The target is a barstar (barnase inhibitor) domain-containing protein from Pseudomonadota.

Target sequence: MAHEFEGERYRICIDAHVTSKDALFSRVTDTAYLGYSSFTGWDAFMDMFRSRLSNSVIRMEIENRDLCGLPERDRSTWVEVLDELEDEFPDKIRLVQSNG

Starting binder sequence: SLLKEVLSEIEELRKKHNSSRELQLQLFAEMYGKAKKEGDEEYIEELREMGKRSIEKAVKKYPDYKNLEKLIDELINQ

A model of the two together, with the target as the first chain:
């Protein structure tokens, strides 16, 4: 079903090749351009992600295809970030499943 | 086991909502089971708080997480 969406659309896929926090940041900003090519930490990343969603007519689909490359605590933090963003911007960001 | 029941309920909810809430709860359950097996008491307590926080937020959003909340409460107070 089509609706007239005139904004930006991105699909961000996190797979087993994403093996660090910095690689995760790069995957996201390389796809959806959060204003910087790299980030010093989770706080900076989250601030720019939130700003990007707040200031743009945008729909982001997040495919968590395989999170096992990430260190366990970064895996948890990533999902926590997504949970917060889904609550704040339910019409702009959502999880999608891998084709399986 | 109670851990298996928790994971099964999470999967049913994932079919319905397909959100970060189920993934967060799944990560909690897997990490909790591992920490209990390893006897890492400080990490276990950290995970109890994470799990409580996560399920309370989910129940506040939708009441259909209430059965999972009961299972998680049983799991962390075992």
């Amino acid at each position: 079903m089509a609706h007239e969406f005139e904004g930006e659309r991105y699909r961000i896929c996190i797979d087993a090749h994403v093996t660090s926090k910095d690689a995760l940041f790069s995957r996201v900003t390389d796809t959806a351009y959060l204003g910087y090519s790299s980030f010093t930490g989770w706080d900076a990343f989250m601030d720019m992600f939130r700003s990007r969603l707040s200031n743009s007519v945008i729909r982001m689909e997040i495919e968590n295809r395989d999170l096992c490359g990430l260190p366990e605590r970064d895996r948890s933090t990533w999902v926590e970030v997504l949970d917060e963003l889904e609550d704040e911007f339910p019409d702009k960001i959502r999880l999608v499943q891998s084709n399986g | 086991s109670l851990l298996k029941e928790v994971l099964s309920e999470i999967e049913e909810l994932r079919k319905k909502h397909n959100s970060s809430r189920e993934l967060q709860l799944q990560l909690f359950a897997e990490m909790y089971g591992k920490a209990k097996k390893e006897g890492d008491e400080e990490y276990i307590e950290e995970l109890r708080e994470m799990g409580k926080r996560s399920i309370e937020k989910a129940v506040k959003k939708y009441p259909d997480y209430k059965n999972l909340e009961k299972l998680i409460d049983e799991l962390i107070n075992q």

All structures and binding outcomes here are computational estimates, and none has been measured.

## Step 1: N18P and Y43K

Do N18P and Y43K make a better binder than the starting design?

Result: No, the variant is predicted to be poorer. The binder's N18, in a loop, hydrogen-bonds to the backbone of target L95 and rests against Q97, while its Y43, in helix 3, hydrogen-bonds to target E72. Proline cannot donate a hydrogen bond, but either mutation could be responsible, and the variant has no reliable placement on the target. The start remains the working design.

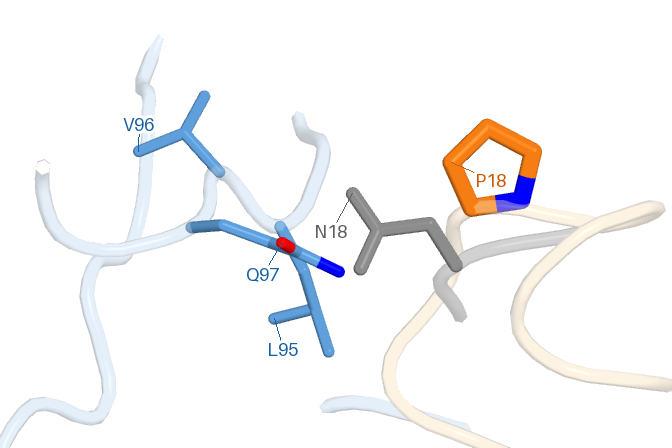
N18P overlaid on the earlier pose near target L95, V96 and Q97, with the old side chain gray, the new one orange and target residues blue. Here and below, any dashes link polar atoms that lie close in one sampled model; some don't hold up in repeat predictions, and the text doesn't count them.

## Step 2: R14T and K57N

Is pairing R14T with K57N beneficial, detrimental or neutral?

Result: Detrimental to predicted binding. Binder R14, in helix 1, has no consistent partner, but K57, in helix 3, forms salt bridges with target D83 and D87. Neutral asparagine cannot replace that charge attraction, a plausible reason why no convincing complex emerges.

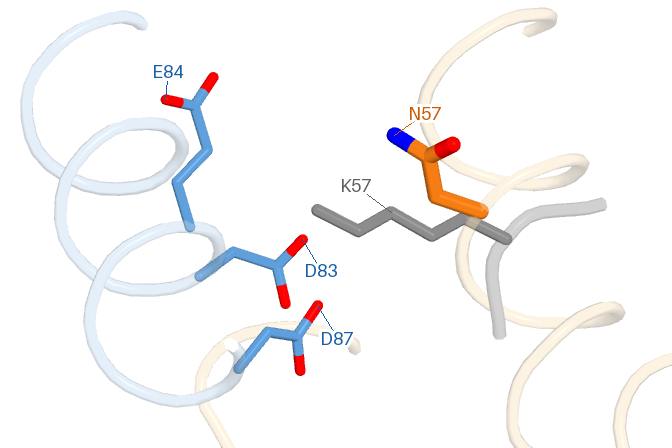
K57N beside target D83, E84 and D87.

## Step 3: Y43H and E46A

How does predicted affinity change with Y43H and E46A?

Result: It falls. In helix 3, binder Y43 hydrogen-bonds to target E72, and binder E46 pairs with target R73. Alanine removes the charge, and the shorter histidine may not reach E72, though the variant's position is too uncertain to tell.

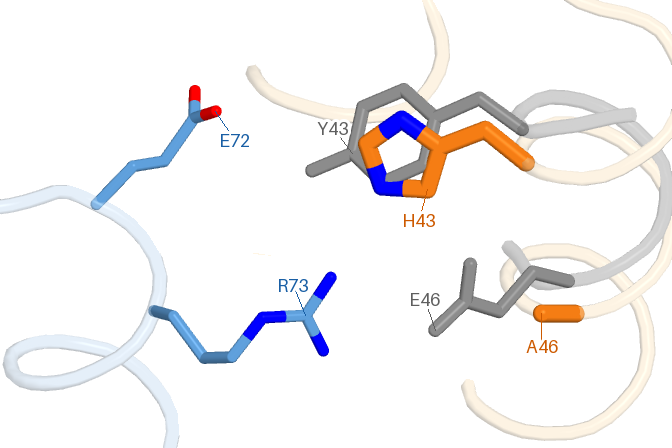
Y43H and E46A near target E72 and R73.

## Step 4: S19N and Y43A

True or false: S19N with Y43A strengthens binding?

Result: False; modelled binding weakens. The binder's loop residue S19 only grazes target E86 and L95. Alanine at 43 cannot keep tyrosine's hydrogen bond to target E72, making it the likelier cause, but there is no dependable bound structure to check.

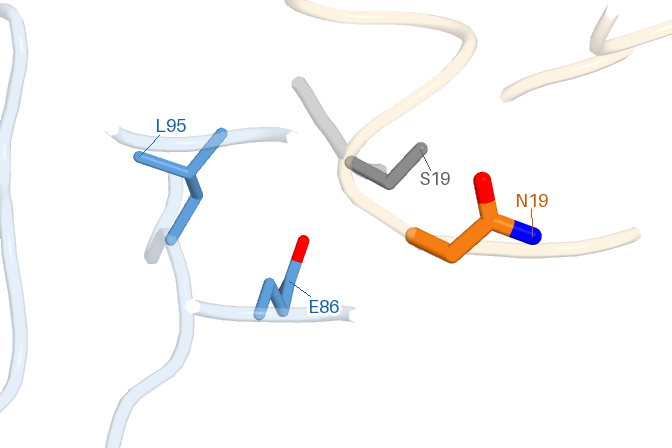
S19N near target E86 and L95.

## Step 5: N18E and K57H

Does the version with N18E and K57H beat the working design?

Result: No, it is expected to bind less well, and how it would dock is unclear. Glutamate at 18 lacks asparagine's donor for the backbone of target L95. Histidine at 57 is mostly uncharged, so it probably suits target D83 and D87 less than lysine does.

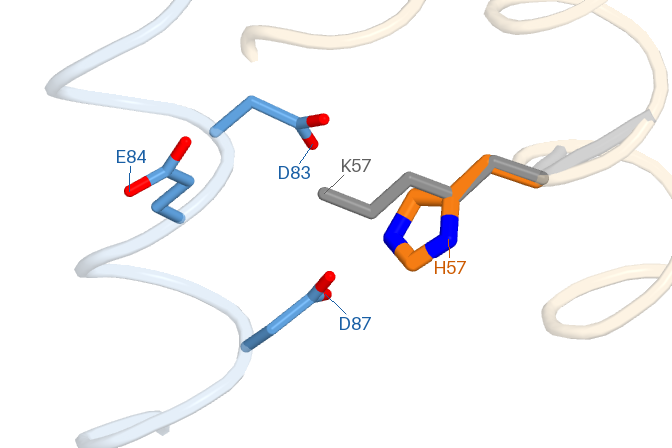
K57H overlaid on the earlier pose beside target D83, E84 and D87.

## Step 6: R53K and K57Y

Which label fits R53K with K57Y: beneficial, detrimental or neutral?

Result: Detrimental, according to the prediction, which settles on no clear binding arrangement. R53K preserves the charge at a helix 3 position with no stable target contact. K57Y removes the charge facing target D83 and D87, which may matter more.

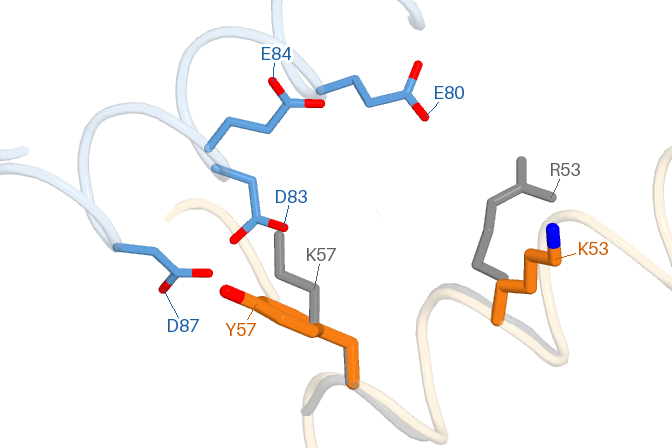
K57Y and R53K overlaid on the earlier pose with target E80, D83, E84 and D87.

## Step 7: N18T

What happens to predicted affinity with N18T alone?

Result: It drops, and the binder can no longer be placed reliably. Threonine is polar, but it is shorter than asparagine and branches close to the backbone. It may be unable to reproduce the hydrogen bond to target L95 or the fit against Q97.

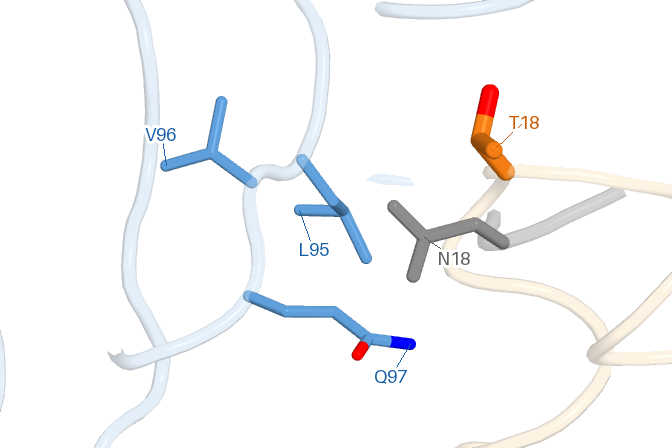
N18T overlaid on the earlier pose near target L95, V96 and Q97.

## Step 8: S19I and Q24N

True or false: S19I with Q24N tightens binding?

Result: False; computed binding gets weaker, with no trustworthy docked structure. S19I puts a hydrophobic group near target E86, while Q24N shortens a helix 2 side chain that lies against target V79. The contacts do not reveal which matters. The working design is still the start.

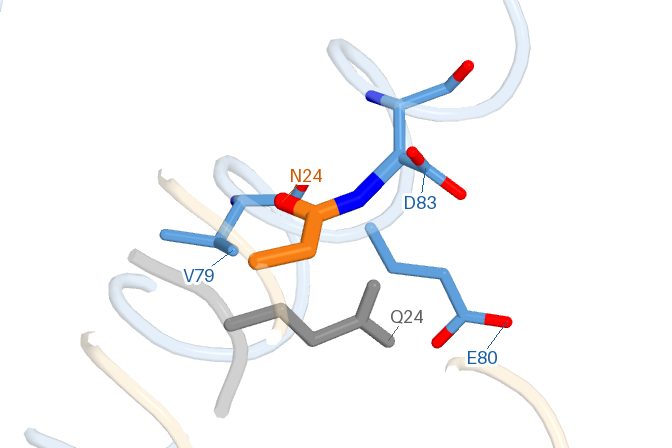
Q24N near target V79, E80 and D83.

## Step 9: M31N and Y43R

Is the binder better with M31N and Y43R?

Result: Yes, it is predicted to be far better. In helix 2, binder M31 only brushes target E72, whereas N31 sits against it and donates a hydrogen bond. At binder position 43, arginine turns the hydrogen bond to E72 into a salt bridge. Surrounding this acidic group with complementary partners appears to outweigh placing R43 near the target's positive R73. Both mutations enter the working design.

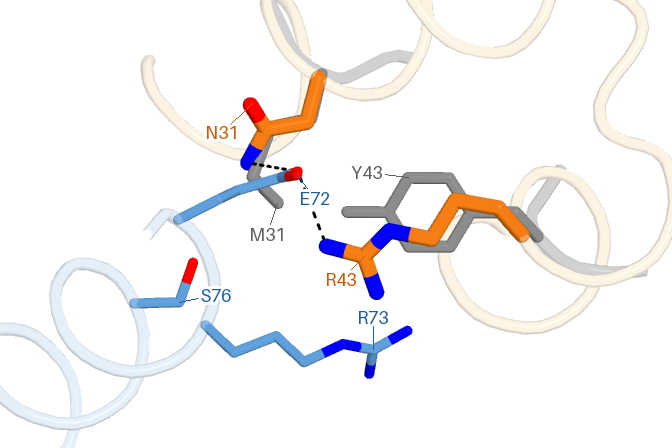
Y43R and M31N with target E72, R73 and S76.

## Step 10: L27H and N31S

Are L27H and N31S together beneficial, detrimental or neutral?

Result: Strongly detrimental in the prediction, leaving no well-defined complex. Binder L27, in helix 2, nestles against target R75 and V79, where polar histidine is probably a poor substitute. Serine at 31 may also be too short to keep the hydrogen bond to target E72. Neither is kept.

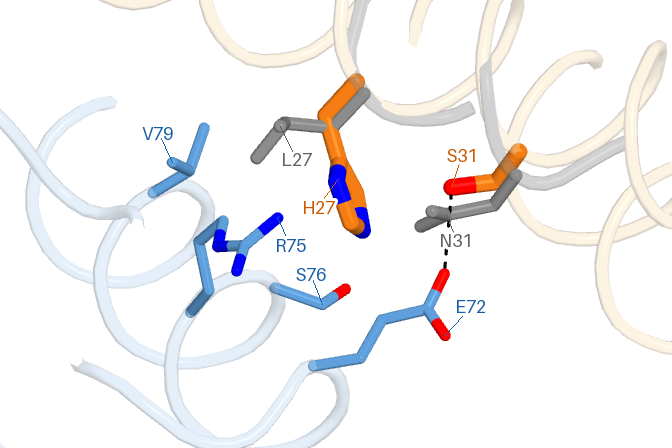
L27H and N31S with target E72, R75, S76 and V79.

## Step 11: Q24A

How does predicted affinity respond to Q24A?

Result: It rises. Binder Q24 lies against target V79 and E80, which alanine scarcely reaches. New contacts appear elsewhere, however: binder R21 forms salt bridges with target E80 and D83, and binder K57 also pairs with E80. The smaller side chain may give these charged neighbours room. Q24A joins the working design.

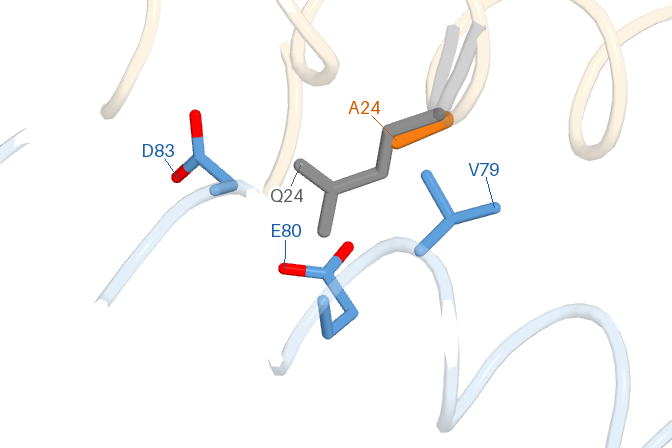
Q24A near target V79, E80 and D83.

## Step 12: A24F and R43S

True or false: A24F with R43S improves binding?

Result: False; predicted binding is far weaker, and the docking becomes uncertain. Phenylalanine may crowd target V79 and E80, which alanine only skims, while serine gives up the salt bridge to target E72. The working design stays as it is.

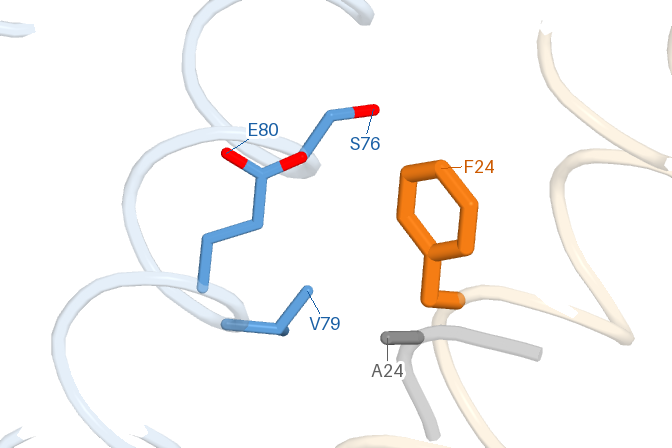
A24F near target S76, V79 and E80.

## Step 13: R43Y

Does R43Y, restoring the starting tyrosine, give a better binder?

Result: No, it is modelled as a poorer one. Tyrosine touches and hydrogen-bonds to target E72, and binder N18 regains its bond to the backbone of target L95, but the salt bridge to E72 is gone. This single mutation shows that arginine itself helps the prediction, probably through its charge. R43 stays.

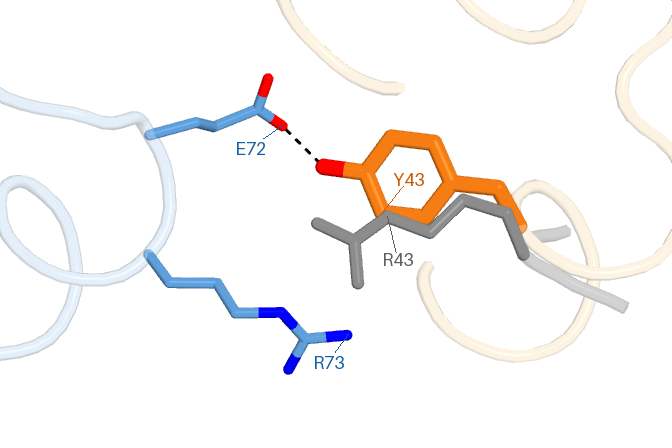
R43Y beside target E72 and R73.

## Step 14: S20K and N31W

Should S20K with N31W be called beneficial, detrimental or neutral?

Result: Highly detrimental to computed binding, with no credible placement. Binder S20, in helix 2, tucks against target L82 and D83 and hydrogen-bonds to E86 through both backbone and side chain. Lysine may be too large there despite the acidic surroundings, and tryptophan at 31 may disrupt the fit at target E72. Both are dropped.

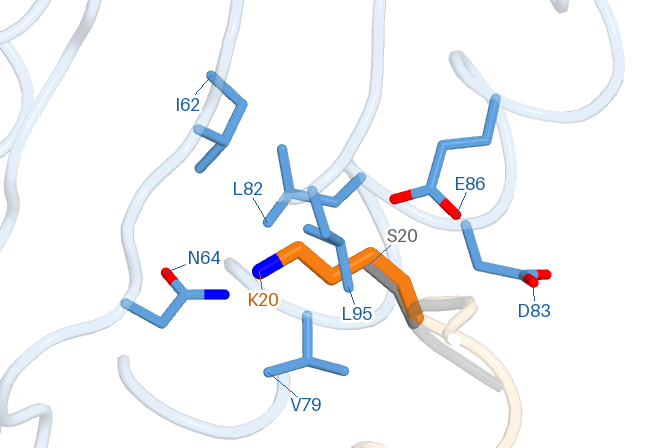
S20K overlaid on the earlier pose among target residues including L82, D83, E86 and L95.

## Step 15: R21H and K57N

What do R21H and K57N do to predicted affinity?

Result: It falls sharply, and the bound arrangement is unresolved. Binder R21, in helix 2, pairs with target E80 and D83, and binder K57 with E80. The mutations strip most of the positive charge from these positions, likely leaving the acidic patch poorly matched. Neither is carried forward.

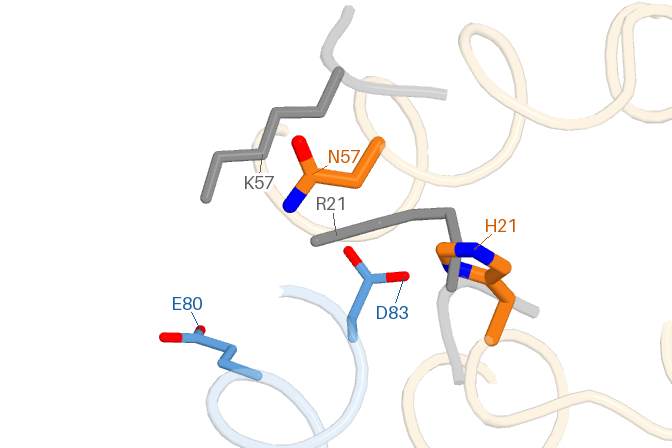
R21H and K57N near target E80 and D83.

## Step 16: R21K and A24Q

True or false: R21K with A24Q strengthens binding?

Result: True, predicted binding improves. Binder K21 forms salt bridges with target D83 and D87, where arginine paired with E80 and D83. The restored Q24 only lightly meets target V79, E80 and D83, and binder K57 loses its bridge to E80. This variant differs from the step 9 design only by R21K, so lysine is favored when glutamine occupies 24, perhaps because it fits better alongside it. Both mutations are kept.

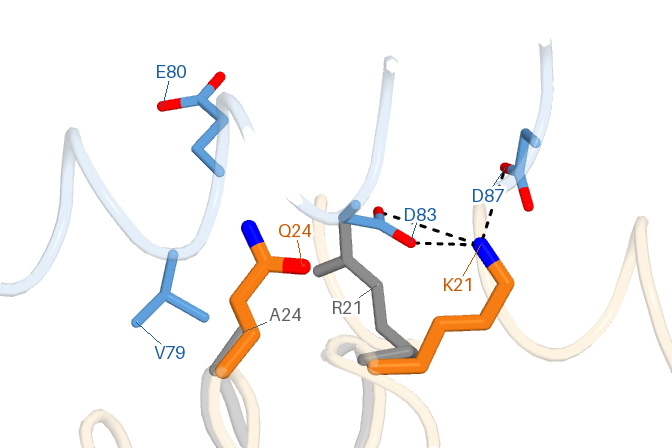
R21K and A24Q with target V79, E80, D83 and D87.

## What the target wants

The best design comes from step 16. It differs from the start by R21K, M31N and Y43R and is predicted to bind far better.

Final binder sequence: SLLKEVLSEIEELRKKHNSSKELQLQLFAENYGKAKKEGDEERIEELREMGKRSIEKAVKKYPDYKNLEKLIDELINQ

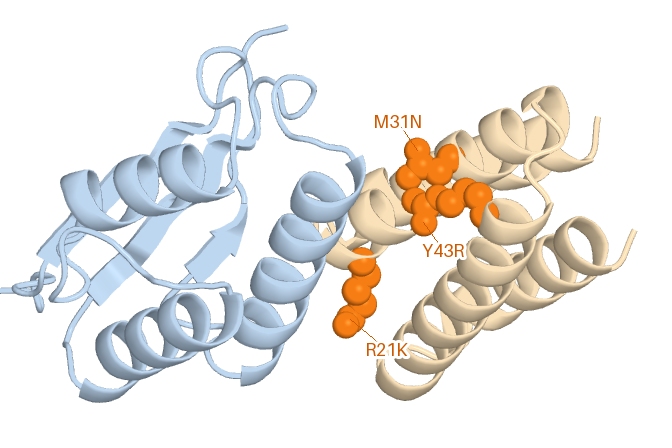
The final complex, with the target pale blue, the binder pale orange and side chains that differ from the start as orange spheres.

The predictions favor charges that complement the target's largely acidic helical surface. Binder K21 meets target D83 and D87, and binder K57 also meets D83. Target E72 prefers arginine to tyrosine at binder position 43 and takes a hydrogen bond from binder N31, whose separate contribution is untested. Binder E46 answers the target's positive R73.

Close fit appears to matter too. The favored binder keeps a small, hydrogen-bonding S20 at target E86, hydrophobic L23 and L27 against target V79, and asparagine at loop position 18, which ends up bonded to target Q97. Binder position 24 accepts alanine or glutamine and is best chosen together with 21.

The predictions argue against threonine at 18 and tyrosine at 43. They also suggest avoiding loss of positive charge at 21 or 57, bulky side chains at 20, 24 or 31, and a polar one at 27, though these warnings rest on paired mutations and are less certain.